User: The target is the transcription modulator YdgT, from the Tenebrionibacter/Tenebrionicola group. Its mostly helical site mixes greasy side chains with charged ones, largely positive. How can a nanobody cover the former while accommodating the latter?

Target: MTVLDYLLKFRKVNTLESLEKLFDRLNYSLTNTNDIINMYRAADHRRAELVSGGRLFDPGQVPKSIWRYVQ

Starting nanobody: QVQLQQSGGGLVQAGGSLRLSCAASGRTSRIRAYGWFRQAPGKEREFVGGIRVVDGKTTYADSVRGRFTISRDDAKATVYLQMNSLKPEDTAVYYCATSRLIRDISDEDFYSIWGQGTQVTVSS

Structure prediction before any mutation:
């Protein structure tokens, strides 16, 4: 699955708590390295959206300044 | 939280070798990447190299490619920087850092936890 495929899954939840539950479930079940990397990238993107008041960003369009608040 | 403990620096003659260590402790399961950076006096801090945890992929700055090697011991949560064929230009304080993001591994802005730094001095 692609980064966008995982991002659409993560966009079905709207809190960091529900996001981390879904992330943990996927992280437990995934075994393919490329799928894991794509899922991690999508989860980070959704974390960035949620810390921005739920603002949606297209893939690759998260402002750099936002990433400081994800960590 | 995560703490980083660096060791292995020192003084070495040009052409020599050193191995730097960066031991992570605490909540290390969320570490996604380790980076090595260096800062010489009067210069900006620069990327040296990094390793992605999920697959062990390494990336190096052009200035050190072929001379420096990064490795990781998963059981010890420790990353190493093997520095060979050292030059006086490699003299700097070396920092290890960790990121919880899978992003551009060479960009220091994506690293949140930094080691204390270790001095490497290469004499001619």
């Amino acid at each position: 699955m692609t980064v966008l495929d995982y991002l659409l899954k993560f966009r079905k939840v709207n809190t960091l708590e529900s996001l981390e539950k879904l992330f943990d479930r996927l992280n437990y079940s995934l075994t393919n390295t490329n799928d894991i990397i794509n899922m991690y990238r999508a989860a980070d993107h959704r974390r960035a959206e949620l810390v921005s008041g739920g603002r949606l960003f297209d893939p690759g369009q998260v402002p750099k300044s936002i990433w400081r608040y994800v960590q | 939280q995560v703490q980083l403990q660096q060791s292995g620096g020192g003084l070495v003659q040009a052409g020599g070798s050193l191995r730097l260590s960066c031991a992570a402790s605490g909540r290390t399961s969320r570490i996604r990447a380790y980076g090595w950076f260096r800062q010489a006096p009067g210069k900006e801090r620069e990327f040296v190299g990094g390793i992605r945890v999920v697959d062990g992929k390494t990336t190096y700055a052009d200035s050190v490619r072929g001379r420096f090697t990064i490795s990781r011991d998963d059981a010890k949560a420790t990353v190493y920087l093997q520095m060979n064929s050292l030059k006086p230009e490699d003299t700097a304080v070396y920092y290890c850092a960790t990121s919880r993001l899978i992003r551009d591994i060479s960009d220091e802005d994506f690293y949140s936890i930094w080691g204390q730094g270790t001095q490497v001095t290469v004499s001619s």

Expert: Every structure and binding outcome here comes from computation rather than experiment. Numbering is sequential along each chain, not by antibody convention. Initially, the binder's CDR3 loop meets target Tyr40, Arg41, Asp44, Lys64, Trp67, Val70 and Gln71, with CDR1 and CDR2 alongside. Each step modifies the best design so far.

User: Is the V54L variant predicted to bind less well than the start?

Expert: Yes, less well. In CDR2, leucine touches target Ile36 and Ile37 as valine does, but binder Leu101, Phe110 and Ser112 lose interactions with target Gln71. The extra bulk may shift the binder. Valine stays.

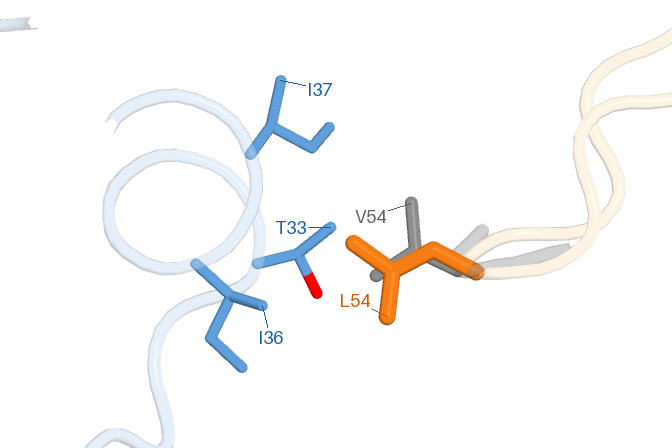
V54L beside target Ile36 and Ile37, with the old side chain gray, the new orange and target residues blue. Throughout, dashed lines are the polar contacts of just the one model drawn; the discussion ignores those that don't recur across predictions.

User: With V54A and F110L, is modelled binding less or more avid?

Expert: Far less avid. Binder Val54 normally meets target Ile36 and Ile37, and CDR3's Phe110 meets target Lys64, Trp67 and Gln71. Shrinking both may remove needed packing, but no reliable complex emerges to show it.

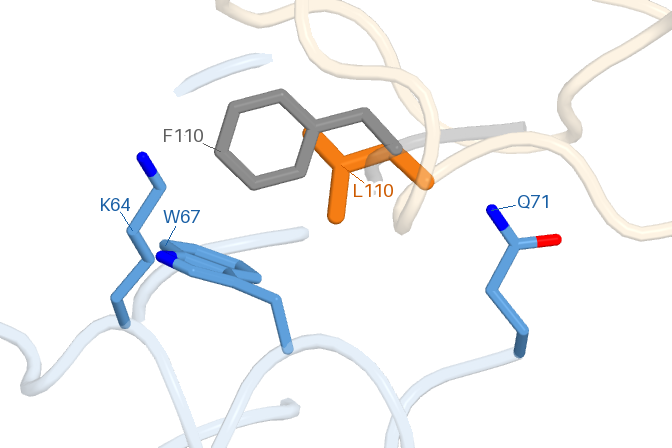
F110L near target Lys64, Trp67 and Gln71.

User: After L101E and I102E, is the binder expected to attach better?

Expert: No, far less well, with no dependable placement. The original CDR3 pair lies against target Tyr40, Arg41, Asp44, Trp67, Val70 and Gln71. Burying carboxylates near that aspartate is plausibly costly.

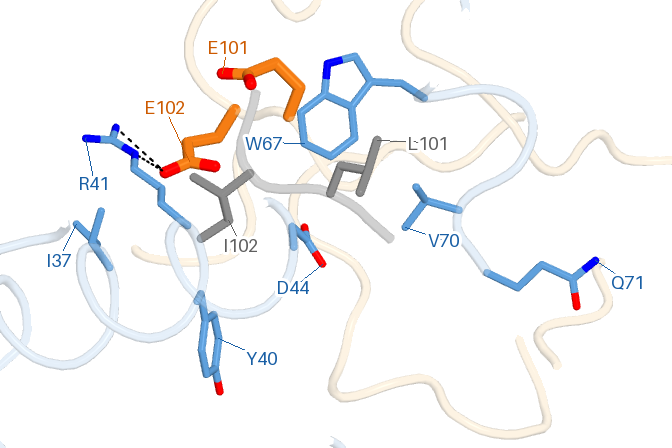
L101E and I102E among target Tyr40, Arg41, Asp44 and Trp67.

User: Characterise the predicted effect of I102L on binding.

Expert: Favourable: binding improves, and the swap is kept. Leucine retains isoleucine's contacts with target Tyr40, Arg41 and Asp44 and also reaches Ile37, suggesting a better-fitting shape. Target Gln71 gains interactions with binder Arg30 and Arg100 while losing others with Leu101, Phe110 and Ser112.

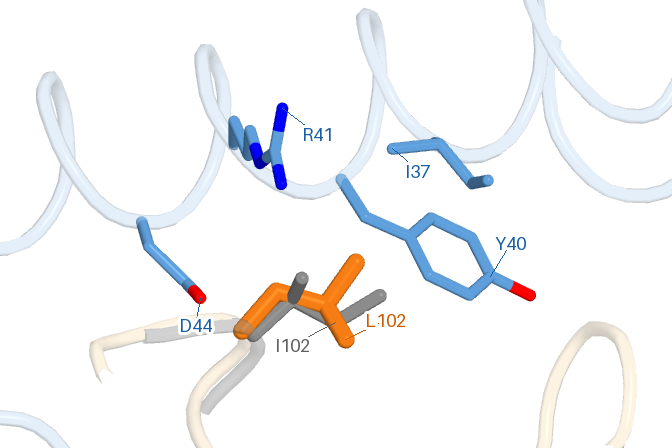
I102L with target Ile37, Tyr40, Arg41 and Asp44.

User: Is the R30L and R32Y variant predicted to bind less well than the best design so far?

Expert: Yes, much less well. In CDR1, Arg30 hydrogen-bonds to target Gln71's backbone, which leucine's side chain cannot do, and Arg32 rests against target Tyr40. The variant's placement is uncertain, and neither swap can be singled out.

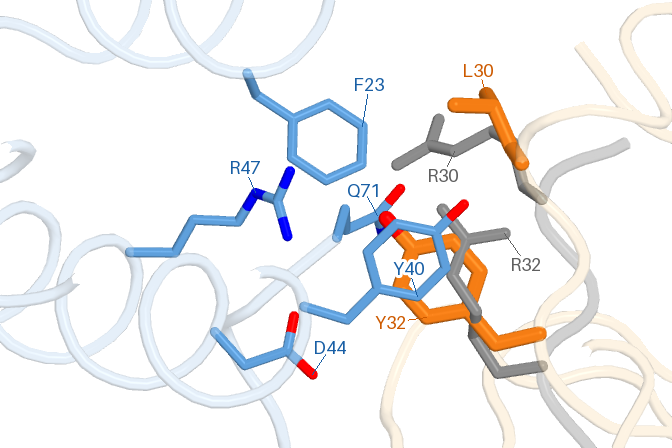
R30L and R32Y near target Tyr40, Arg47 and Gln71.

User: Do L102I and D107P make computed binding less or more avid?

Expert: Far less avid, with no trustworthy bound structure. Binder Leu102 reaches target Ile37, and CDR3's Asp107 pairs with target Lys64. Since the start accommodates isoleucine, proline distorting the loop is a reasonable but unproven suspicion.

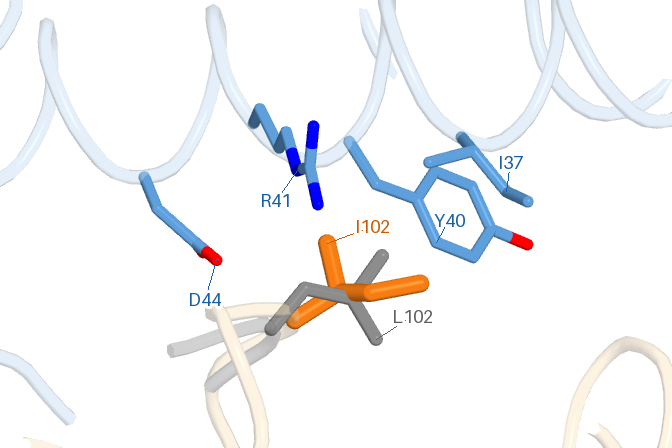
L102I beside target Ile37, Tyr40 and Arg41.

User: After D109L and F110L, does the modelled binder attach better?

Expert: No, far less well. CDR3 position 109 trades its salt bridge with target Lys64 for contact with Arg68, while position 110 keeps target Trp67 but loses Lys64. Binder Arg30 and Leu102 also lose interactions, so the cost may be spread out.

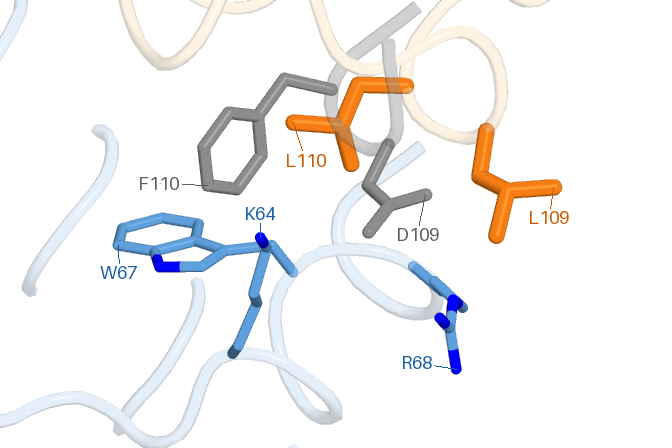
D109L and F110L with target Lys64, Trp67 and Arg68.

User: Characterise the computed effect of D55P.

Expert: Strongly unfavourable: binding suffers. CDR2's Asp55 only grazes target Thr33 and Ile37. Proline settles against Ile37, but binder Val54 leaves target Ile36 and binder Arg30 loses its hydrogen bond, perhaps because proline reshapes the loop.

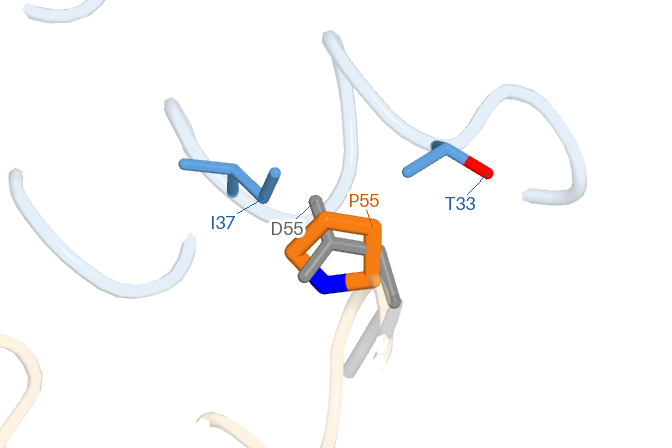
D55P beside target Thr33 and Ile37.

User: Is the D55Y and L102E variant expected to bind less well?

Expert: Yes, far less well. Tyrosine covers target Thr33 and Ile37, but glutamate gives up leucine's Ile37 contact, and binder Phe110 loses target Lys64. Charge may suit position 102 poorly, though the pairing leaves that uncertain.

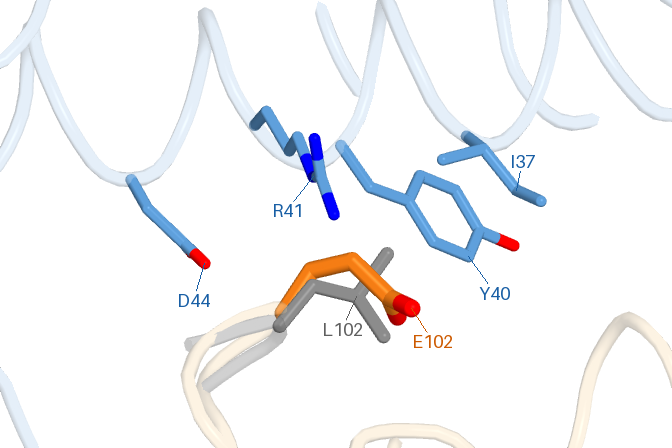
L102E among target Ile37, Tyr40, Arg41 and Asp44.

User: With R103K and D109W, is predicted binding less or more avid?

Expert: More avid, and both carry forward. CDR3's Lys103 touches target Trp67 as arginine does. Binder Trp109 replaces the salt bridge to target Lys64 with packing and backbone-mediated hydrogen bonds involving Lys64 and Arg68. Its broad ring may suit their long carbon stems, although neither swap is isolated. Binder Leu102 loses its backbone hydrogen bond to target Asp44.

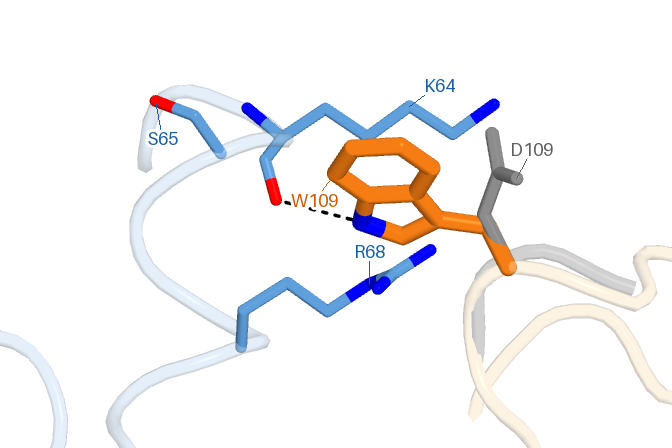
D109W with target Lys64, Ser65 and Arg68.

User: After L102M, is the binder predicted to attach better?

Expert: Yes, it attaches better, so methionine stays. It keeps leucine's packing against target Ile37, Tyr40 and Arg41 and restores the backbone hydrogen bond to Asp44. A flexible, unbranched chain may let both fit together.

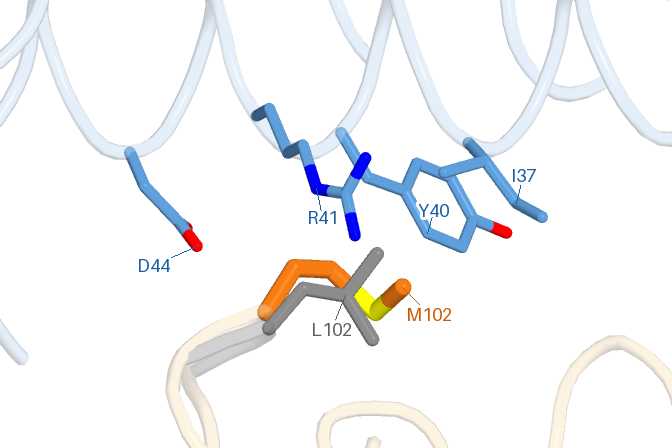
L102M among target Ile37, Tyr40, Arg41 and Asp44.

User: Characterise the modelled effect of R30Y with K103I.

Expert: Very unfavourable: binding suffers. Isoleucine preserves lysine's contact with target Trp67, but tyrosine loses arginine's bond to target Gln71 and finds no lasting partner. Binder Leu101 also leaves target Val70, and binder Met102 loses its backbone hydrogen bond. Either swap could be responsible.

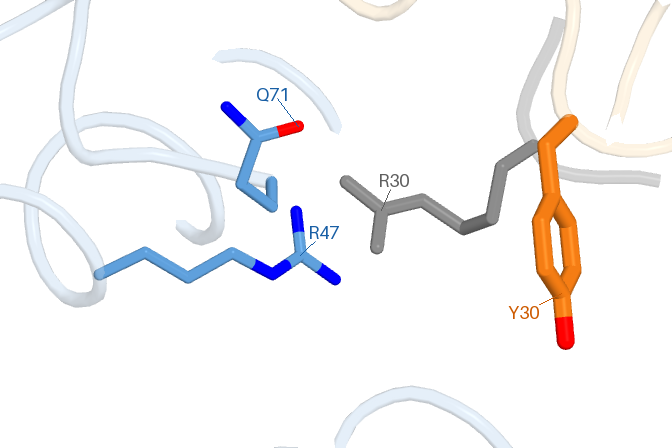
R30Y near target Arg47 and Gln71.

User: Is the L101H variant predicted to bind less well?

Expert: Yes, much less well. Histidine still touches target Trp67 and Val70, even hydrogen-bonding to Trp67's backbone. However, target Asp44 loses both leucine's packing and the bond from binder Met102. Leucine may help seat this stretch of CDR3.

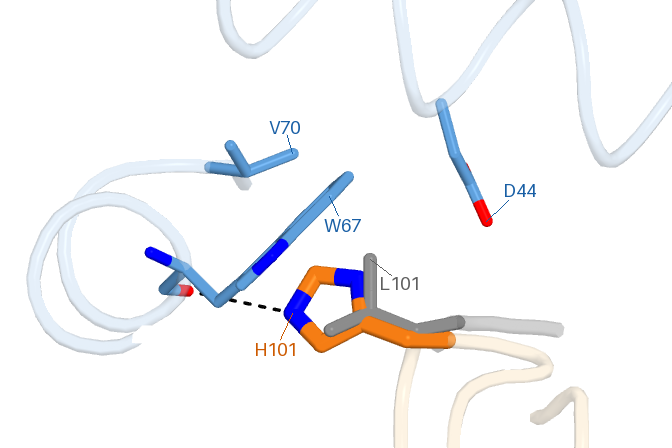
L101H with target Asp44, Trp67 and Val70.

User: Does L101N make computed binding less or more avid?

Expert: Far less avid. Asparagine merely brushes target Asp44 and Trp67 and misses Val70, and binder Met102's hydrogen bond disappears again. Together with histidine, this suggests position 101 needs nonpolar bulk.

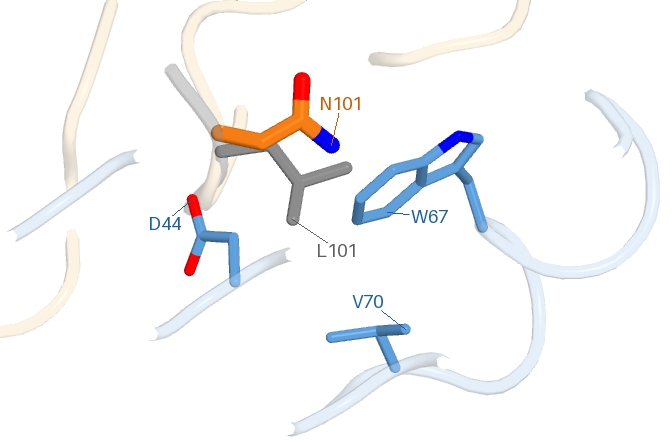
L101N with target Asp44, Trp67 and Val70.

User: After R100F, is the binder expected to attach better?

Expert: No, about as before, so arginine stays. CDR3's Arg100 lies against target Val70 and Gln71 and hydrogen-bonds to Val70's backbone, whereas phenylalanine only skims target Asp44. Binder Arg30 no longer sits near the like-charged target Arg47, which might offset the loss.

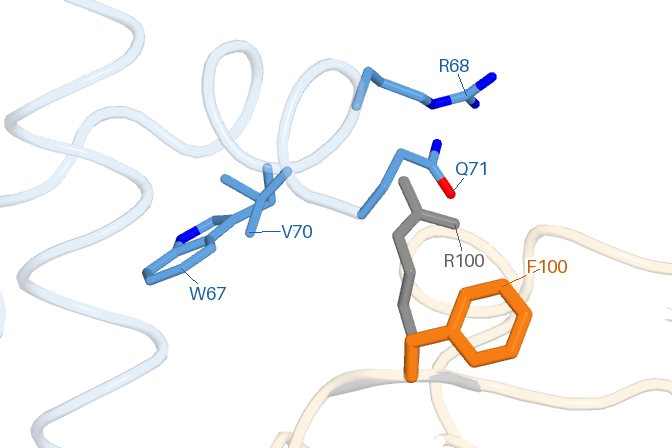
R100F near target Val70 and Gln71.

User: Characterise the predicted effect of R100W with W109E.

Expert: Unfavourable: binding suffers. Binder Trp100 keeps target Gln71 but loses Val70. Binder Glu109 forms a salt bridge with target Lys64 but gives up tryptophan's hydrogen bond to that residue's backbone and its contact with target Arg68. The charge pair apparently cannot cover the combined losses.

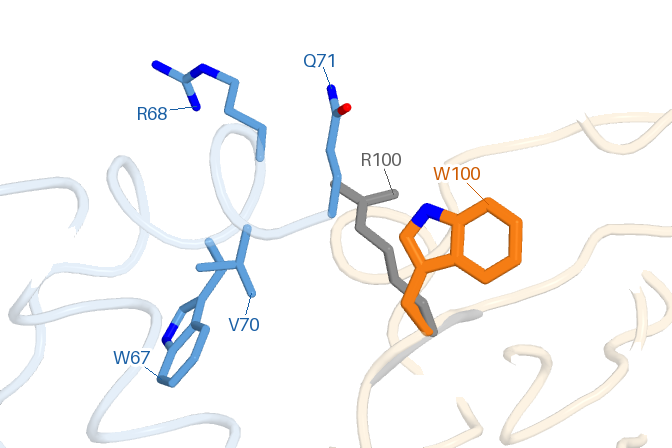
R100W near target Val70 and Gln71.

User: Does the D107N variant bind less well in the predictions?

Expert: No, about as well, and aspartate stays. The salt bridge to target Lys64 vanishes with nothing persistent in its place, suggesting that it contributes little here.

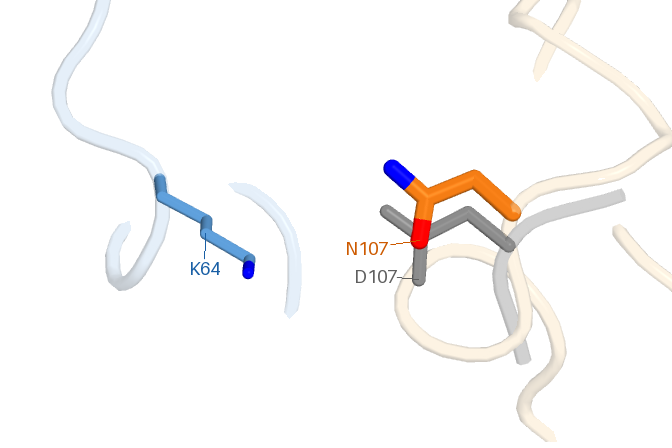
D107N beside target Lys64.

User: With D55V, is modelled binding less or more avid?

Expert: Less avid. Valine sits against target Thr33 and Ile37, which aspartate hardly reaches, while binder Val54 exchanges target Ile37 for Tyr40. These contacts do not clearly explain the decline.

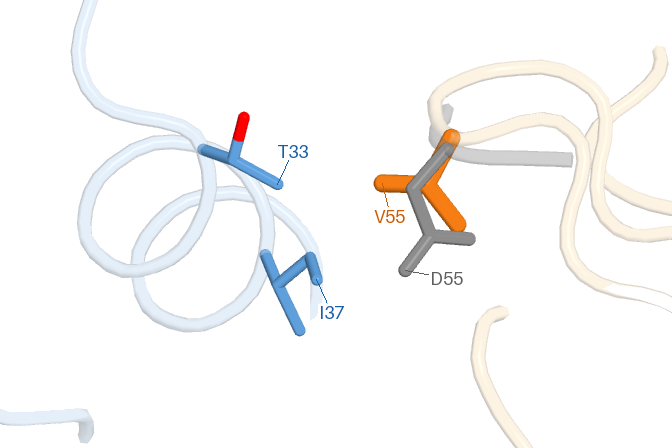
D55V beside target Thr33 and Ile37.

User: Which design is best overall?

Expert: The one carrying I102M, R103K and D109W, predicted to bind far better than the start, with a confidently modelled interface.

Final sequence: QVQLQQSGGGLVQAGGSLRLSCAASGRTSRIRAYGWFRQAPGKEREFVGGIRVVDGKTTYADSVRGRFTISRDDAKATVYLQMNSLKPEDTAVYYCATSRLMKDISDEWFYSIWGQGTQVTVSS

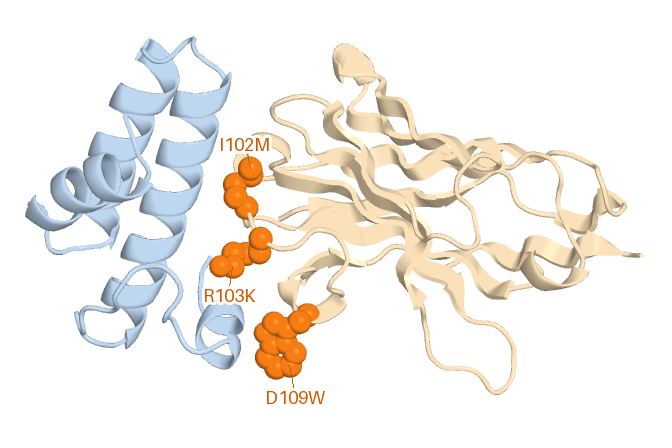
The final complex, with the target pale blue, the binder pale orange and side chains differing from the start as orange spheres.

User: What does this target want from a binder?

Expert: The predictions favour a closely fitting, largely nonpolar CDR3. That means leucine at 101 against target Asp44, Trp67 and Val70, and methionine at 102 across target Ile37, Tyr40 and Arg41, with its backbone bonded to Asp44. Paired swaps give less direct support for aromatics at 109 and 110 around target Lys64, Trp67 and Arg68, lysine at 103, and arginines at 30 and 32. In CDR2, valine at 54 and aspartate at 55 are preferred, while binder positions 100 and 107 tolerate some change.

The predictions argue against polar residues at 101, extra bulk at 54, proline at 55 and, less certainly, glutamate at 102 or proline at 107. They favour preserving the fit of neighbouring residues over adding a salt bridge or hydrogen bond at its expense.